Our target is cytochrome c6, a small bacterial heme protein that carries electrons. The site on it is a short helical stretch together with the loops beside it.

Here is the target: ADLANGAKVFSGNCAACHMGGGNVVMANKTLKKEALEQFGMNSEDAIIYQVQHGKNAMPAFAGRLTDEQIQDVAAYVLDQAAKGWAG

And here is the starting minibinder, 79 residues long: DESPQERVRRVRRHINAFLRLNGVDLIITEADIAAEDGDATRSFERMRRVIRRYAERNGMPENVVSQLETLIDAAIRAL

Predicted structure:
Amino acid sequence: ADLANGAKVFSGNCAACHMGGGNVVMANKTLKKEALEQFGMNSEDAIIYQVQHGKNAMPAFAGRLTDEQIQDVAAYVLDQAAKGWAG
Amino acid sequence: DESPQERVRRVRRHINAFLRLNGVDLIITEADIAAEDGDATRSFERMRRVIRRYAERNGMPENVVSQLETLIDAAIRAL
Repeated sequence: ADLANGAKVFSGNCAACHMGGGNVVMANKTLKKEALEQFGMNSEDAIIYQVQHGKNAMPAFAGRLTDEQIQDVAAYVLDQAAKGWAG
Repeated sequence: DESPQERVRRVRRHINAFLRLNGVDLIITEADIAAEDGDATRSFERMRRVIRRYAERNGMPENVVSQLETLIDAAIRAL
């Protein structure tokens, strides 16, 4: 996966809701490592699925982003979660 | 635990931070989004109108507009 492209996809599509690894809409369902583990989202496949299909208030991105973009952003989220969203 | 009105205020601050990060010179004030009777849905809709009006008058990057529209839709849906 291309982490640099994942960062671009995140900043262009996700950051309004998820900047800093947070979640402005559902404050407890963050992208931080602990929340990802709690909600069963600590794998690339789980994140890819949720980005593709959406969940609750989060919209589906299938058809808005390519499969490659979705794979890259999922990898970026996991990489950032492992680093505590420190850059 | 968070009231709808507290959520409106938190989301407003968050949107202002996001705009600043993206170099957009818009600050949404509490007065801009004040709704009759304090209705949260109306306050979120006023946020949308403020953003759209600014974008029409001054321009705004399309990815910023798109993300903010998505955020506001999600915030209303989560009420």

Every structure and binding change here was predicted by computation, not observed in an experiment.

The binder began with two helices on the target. From helix 1, R10 and H14 hydrogen-bonded to the backbone of target V24 and A16, respectively, while F18 lay against target A15, A16 and M19. From helix 3, Q67 hydrogen-bonded along the target's helical backbone, L71 covered target A16, C17 and V24, and T70, A74 and R77 met the loops. Each design was made from the best so far, which we'll call the parent.

## H14→A

The sequence containing H14→A was predicted to bind about as tightly as the parent, which stayed in place. Alanine still touched target V24 but gave up M19 and the bond to A16. Binder F18 also lost target M19, while binder T70 gained a hydrogen bond to target R64, perhaps in compensation.

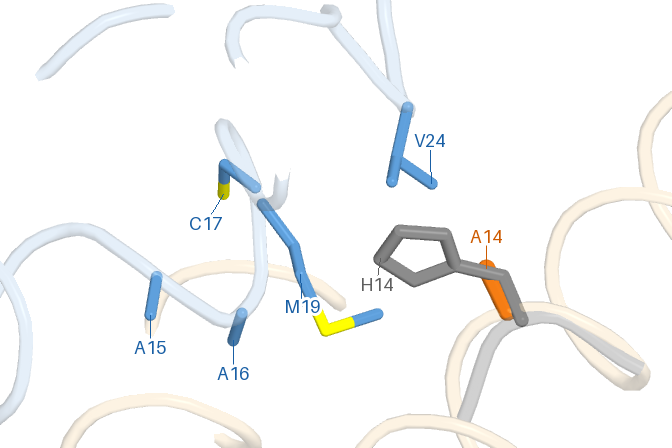
H14→A near target A16, M19 and V24, with the old side chain gray, the new one orange and the target blue. Each close-up shows one of several predicted models, with close polar atoms joined by dashes; the description keeps to bonds found in a majority of the models.

## L68→R

Predicted binding after L68→R was far worse than the parent's. This helix 3 leucine had only grazed target A16, yet with arginine the binder could not be placed reliably. A long, charged side chain may have disturbed the binder's own packing.

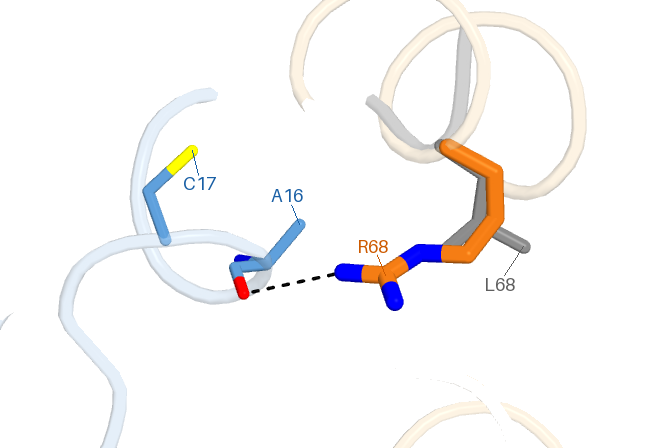
L68→R beside target A16 and C17.

## L71→F

Relative to the parent, L71→F greatly weakened the modelled association. Leucine had rested on target A16, C17 and V24, and phenylalanine gave no dependable complex. Both are hydrophobic, so the trouble was probably the ring's size and shape.

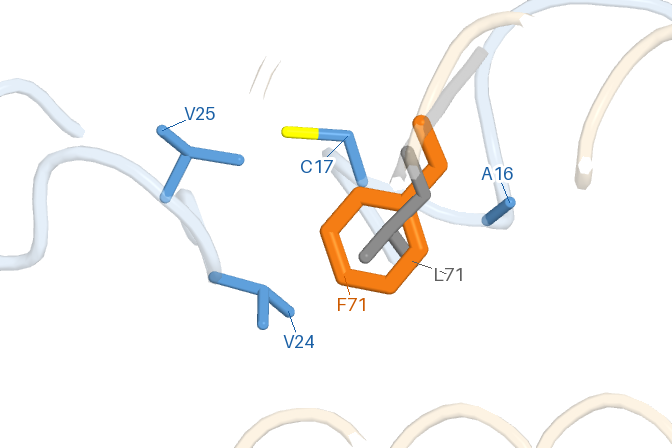
L71→F with target A16, C17, V24 and V25.

## A17→L

For the A17→L variant, predicted affinity improved, and this became the parent. Alanine on helix 1 had scarcely reached target M19, whereas leucine settled against it, plausibly burying more of the methionine's greasy side chain.

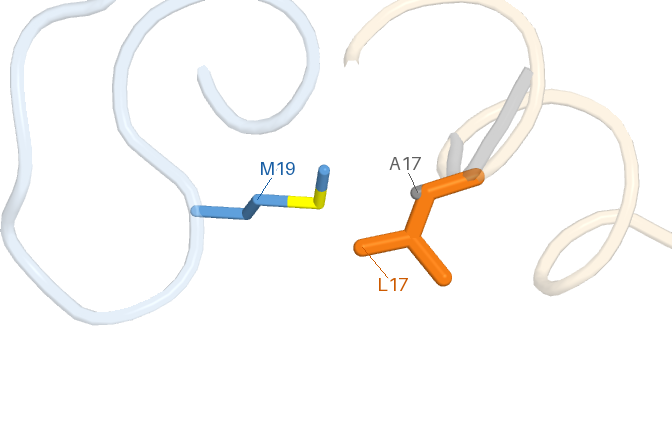
A17→L next to target M19.

## R7→F and E36→P

The sequence containing R7→F and E36→P was predicted to bind more tightly, and both substitutions were carried forward. On helix 1, arginine had made no lasting contact, while phenylalanine met target V25. Loop position 36 stayed off the target. The new hydrophobic contact is the likelier explanation, but we cannot separate the two.

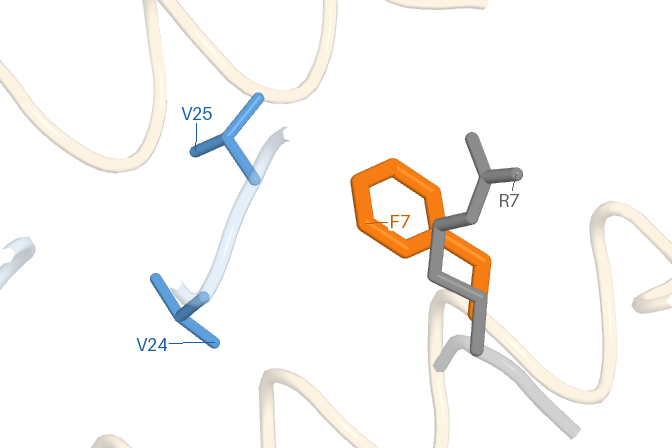
R7→F near target V24 and V25.

## V11→F and N63→T

Computed binding after V11→F and N63→T was far worse than the parent's. On helix 1, phenylalanine pressed on target V24, which valine had only brushed. On helix 3, threonine touched target G12 as asparagine had. These contacts don't explain the loss.

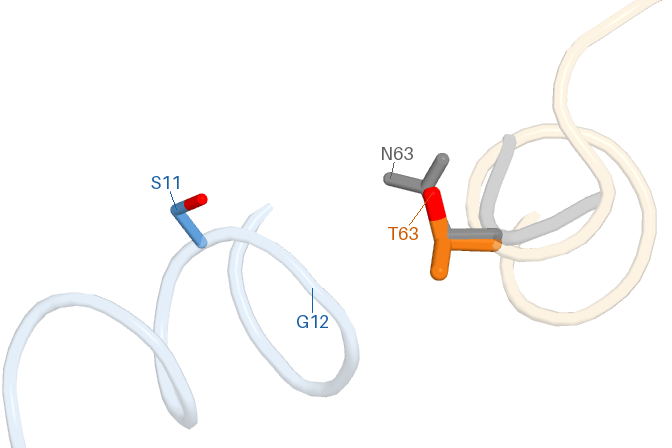
N63→T beside target S11 and G12.

## R10→V and A74→Q

Together, R10→V and A74→Q sharply weakened the predicted association, leaving no trustworthy bound arrangement. Valine's side chain cannot replace arginine's hydrogen bond to target V24, and glutamine may have crowded the spot where alanine met target V25 and A57. Either could have been responsible.

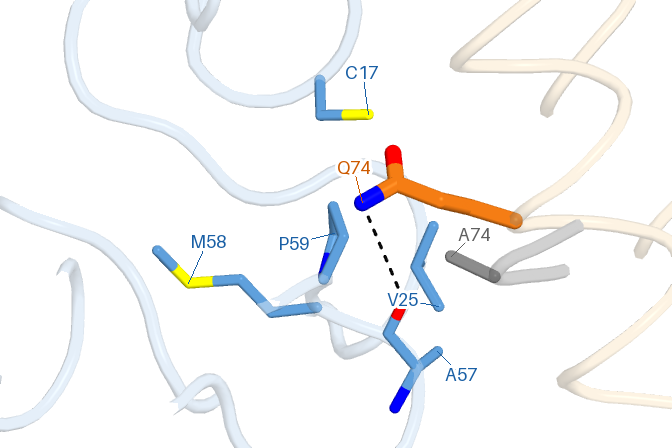
A74→Q among target V25, A57, M58 and P59.

## L17→F and L71→F

With L17→F and L71→F, expected affinity declined steeply. Binder F17 kept target M19, and binder F71 added target V25 to leucine's contacts. Binder L21 gained target M19, but binder H14 and F18 lost it. Since L71→F had already done badly alone, we learn little about the ring at 17.

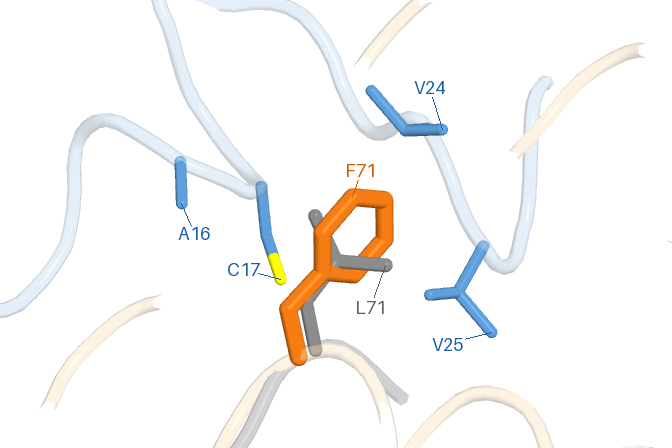
L71→F in the paired design, with target A16, C17, V24 and V25.

## L17→Q and A74→F

The sequence containing L17→Q and A74→F was predicted to bind far more loosely. Glutamine still met target M19, though with a polar side chain. Phenylalanine extended alanine's reach to target C17, M58 and P59, but binder R77 left target A57, and binder T70 lost the parent's hydrogen bond to target R64. The ring may have wedged helix 3 outward.

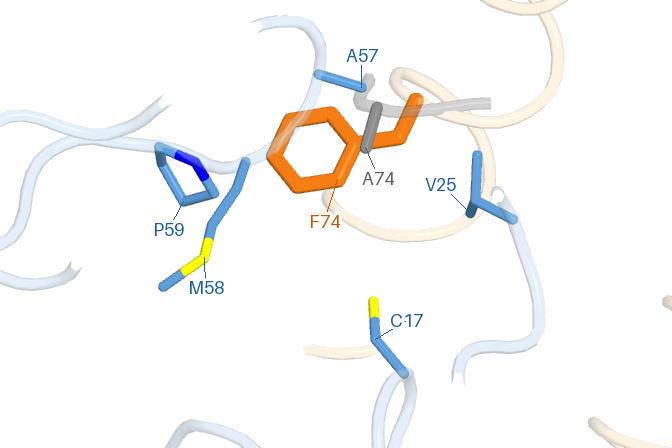
A74→F with target C17, V25, A57, M58 and P59.

## D1→S and N63→D

Modelled binding after D1→S and N63→D was better than the parent's, so this design took over. Position 1 had no stable contact before or after, and position 63 stayed against target G12. The shifted charge might have mattered, but the contacts offer no explanation.

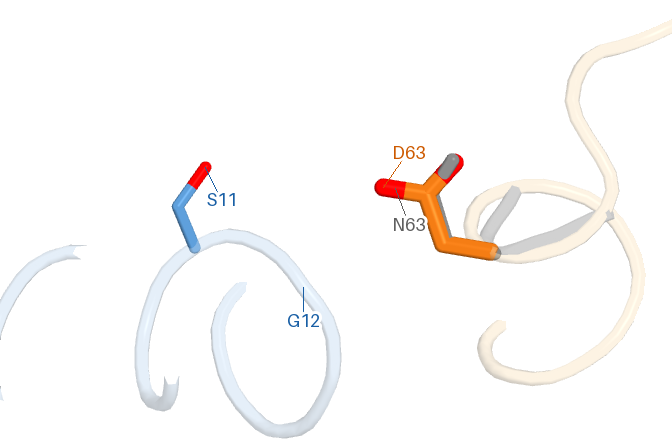
N63→D beside target S11 and G12.

## T70→V and A74→D

Relative to the parent, T70→V and A74→D greatly weakened the computed association. Valine kept target P59 but lacked the hydroxyl to bond with target R64. Aspartate kept target A57 and lost V25. Both the missing bond and a charge against nonpolar surface could have been costly.

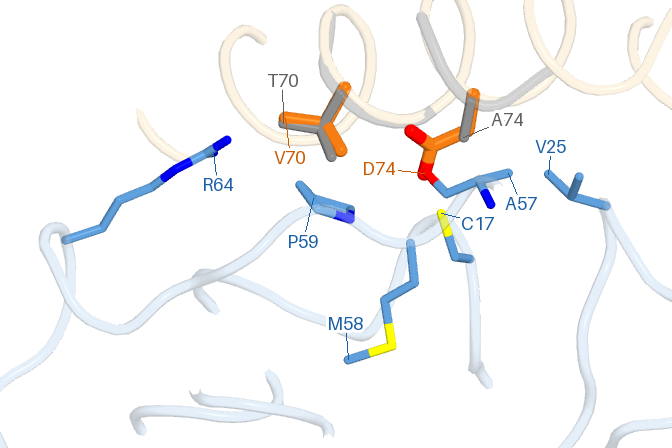
T70→V and A74→D near target V25, A57, P59 and R64.

## V11→W

For the V11→W variant, predicted affinity fell sharply. Valine had just skimmed target V24, and tryptophan left the binder's placement uncertain. Taken with the earlier phenylalanine design, this suggests little room for an aromatic ring here.

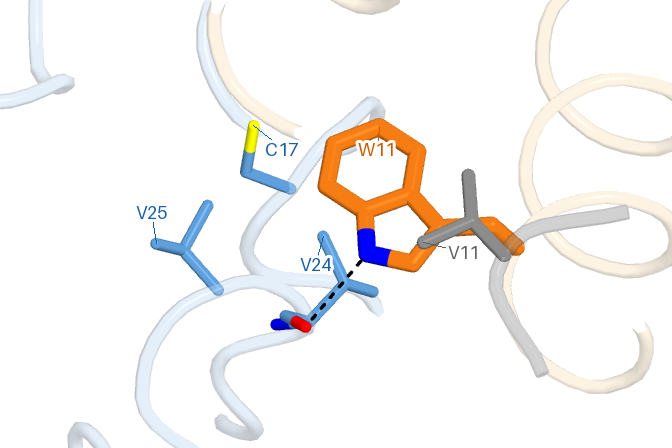
V11→W near target C17, V24 and V25.

## R10→Y and L71→M

The sequence containing R10→Y and L71→M was computed to bind much more loosely. No reliable complex emerged. Arginine had bonded to the backbone of target V24 and leucine had rested against the same residue, so two holds on that loop may have been disturbed at once.

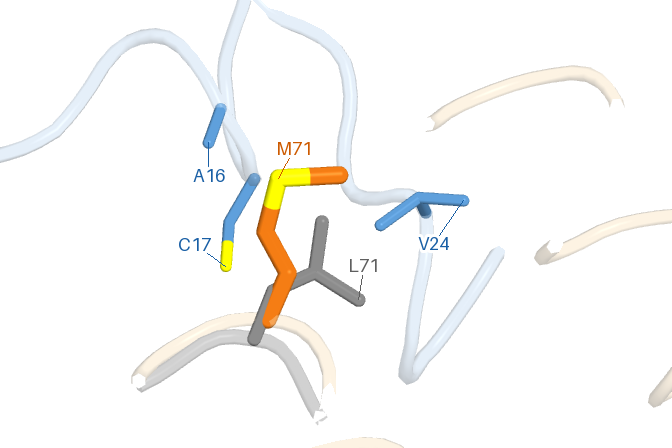
L71→M laid onto the earlier design's pose, with target A16, C17 and V24.

## A78→N

Predicted binding after A78→N was on par with the parent's, and the substitution was not kept. Near the end of helix 3, alanine had hardly reached target V25 and A57. Asparagine touched V25 and hydrogen-bonded to its backbone, but binder A74 lost that residue, perhaps making it an even trade.

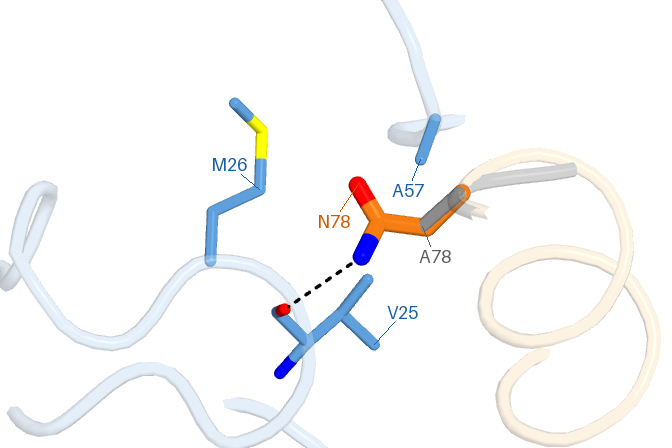
A78→N with target V25, M26 and A57.

## Q67→L and A74→I

Together, Q67→L and A74→I severely weakened the modelled association. Glutamine had hydrogen-bonded to the backbone of target S11, G12, C14, A15 and A16. Leucine, with no amide, lay against target N13, F61 and R64 instead. Isoleucine retained target V25 and A57, while contacts shifted elsewhere. The lost bonds are a natural suspect, though bulk at 74 may have contributed.

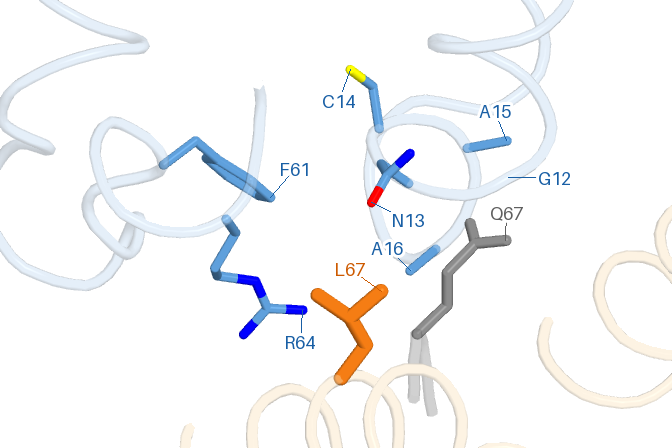
Q67→L near target G12 through A16, F61 and R64.

## L21→F and A74→E

With L21→F and A74→E, expected affinity dropped a long way. On helix 1, phenylalanine made fuller contact with target M19 than leucine had. Glutamate kept target A57 but exchanged V25 for M58 and P59. Its charge may have suited those nonpolar neighbours poorly, although it wasn't tested alone.

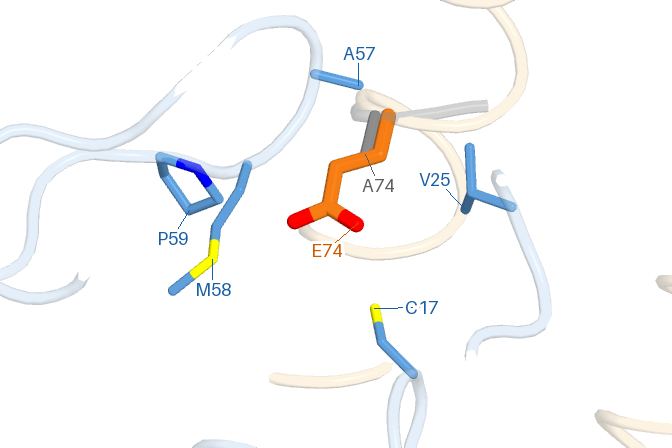
A74→E among target V25, A57, M58 and P59.

## A75→Q

The sequence containing A75→Q was predicted to bind far more loosely. On helix 3, glutamine leaned on target V25, which alanine had only grazed. But binder F7 and A74 both lost that valine, and binder T70 lost its bond to target R64. The longer side chain apparently displaced more useful contacts.

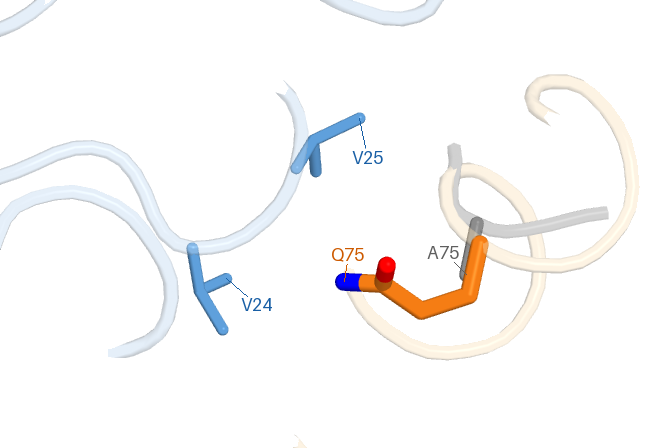
A75→Q beside target V24 and V25.

## D37→E

Computed binding after D37→E was about level with the parent's, and the parent was retained. Neither acid engaged the target from this loop, so a slightly longer chain with the same charge presumably mattered little.

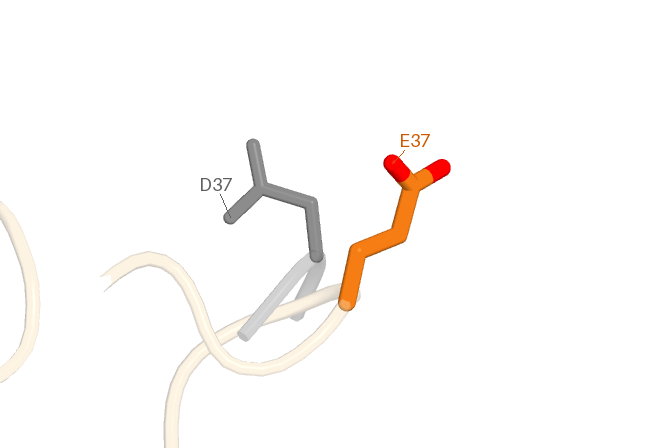
D37→E, with no target residue close enough to draw.

## F7→V and H14→M

Relative to the parent, F7→V and H14→M weakened the predicted association. Valine lost the ring's contact with target V25. Methionine kept target M19 and V24 but not the bond to A16, and binder V11 closed in on target V24. Because H14→A had been tolerated earlier, the missing ring is the likelier cause.

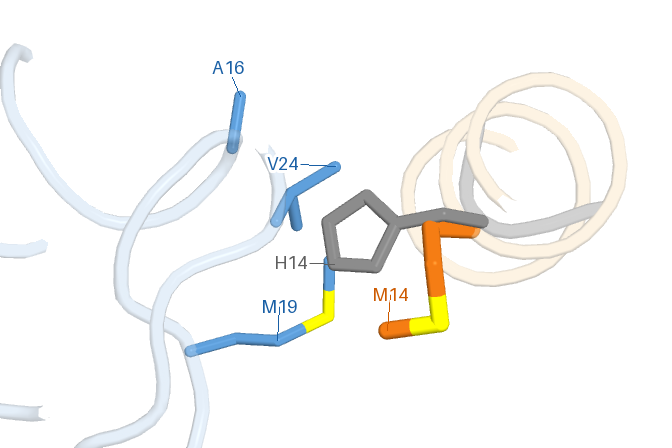
H14→M with target A16, M19 and V24.

## What the predictions favor

The best design came from the D1→S and N63→D step, and also carried A17→L, R7→F and E36→P. Its predicted binding was far better than the starting design's.

Here is its sequence: SESPQEFVRRVRRHINLFLRLNGVDLIITEADIAAPDGDATRSFERMRRVIRRYAERNGMPEDVVSQLETLIDAAIRAL

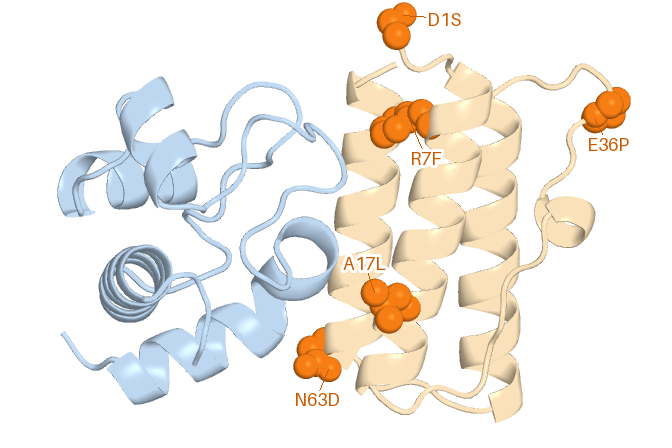
The final complex, with the target pale blue, the binder pale orange and the side chains that differ from the start as orange spheres.

So what does this target want? The predictions favor hydrophobic side chains fitted to its nonpolar patches: binder F7 on target V25, binder L17 and F18 on target M19, and binder L71 on target A16, C17 and V24. Only the gain from L17 was isolated.

Around these, they favor keeping the polar anchors: binder Q67 on the target's helical backbone, binder R10 on the backbone of target V24, and binder T70 on target R64, although each was only replaced alongside another substitution. Binder H14 appeared dispensable, and binder D63 beside target G12 belonged to a favorable pair.

Finally, they favor keeping binder positions 74 and 75 small. Every design that enlarged either did far worse, though 74 never changed alone. They argue against aromatic rings at binder 11 and 71, and against arginine at 68. At this site, a larger side chain often touched more of the target while predicted binding fell.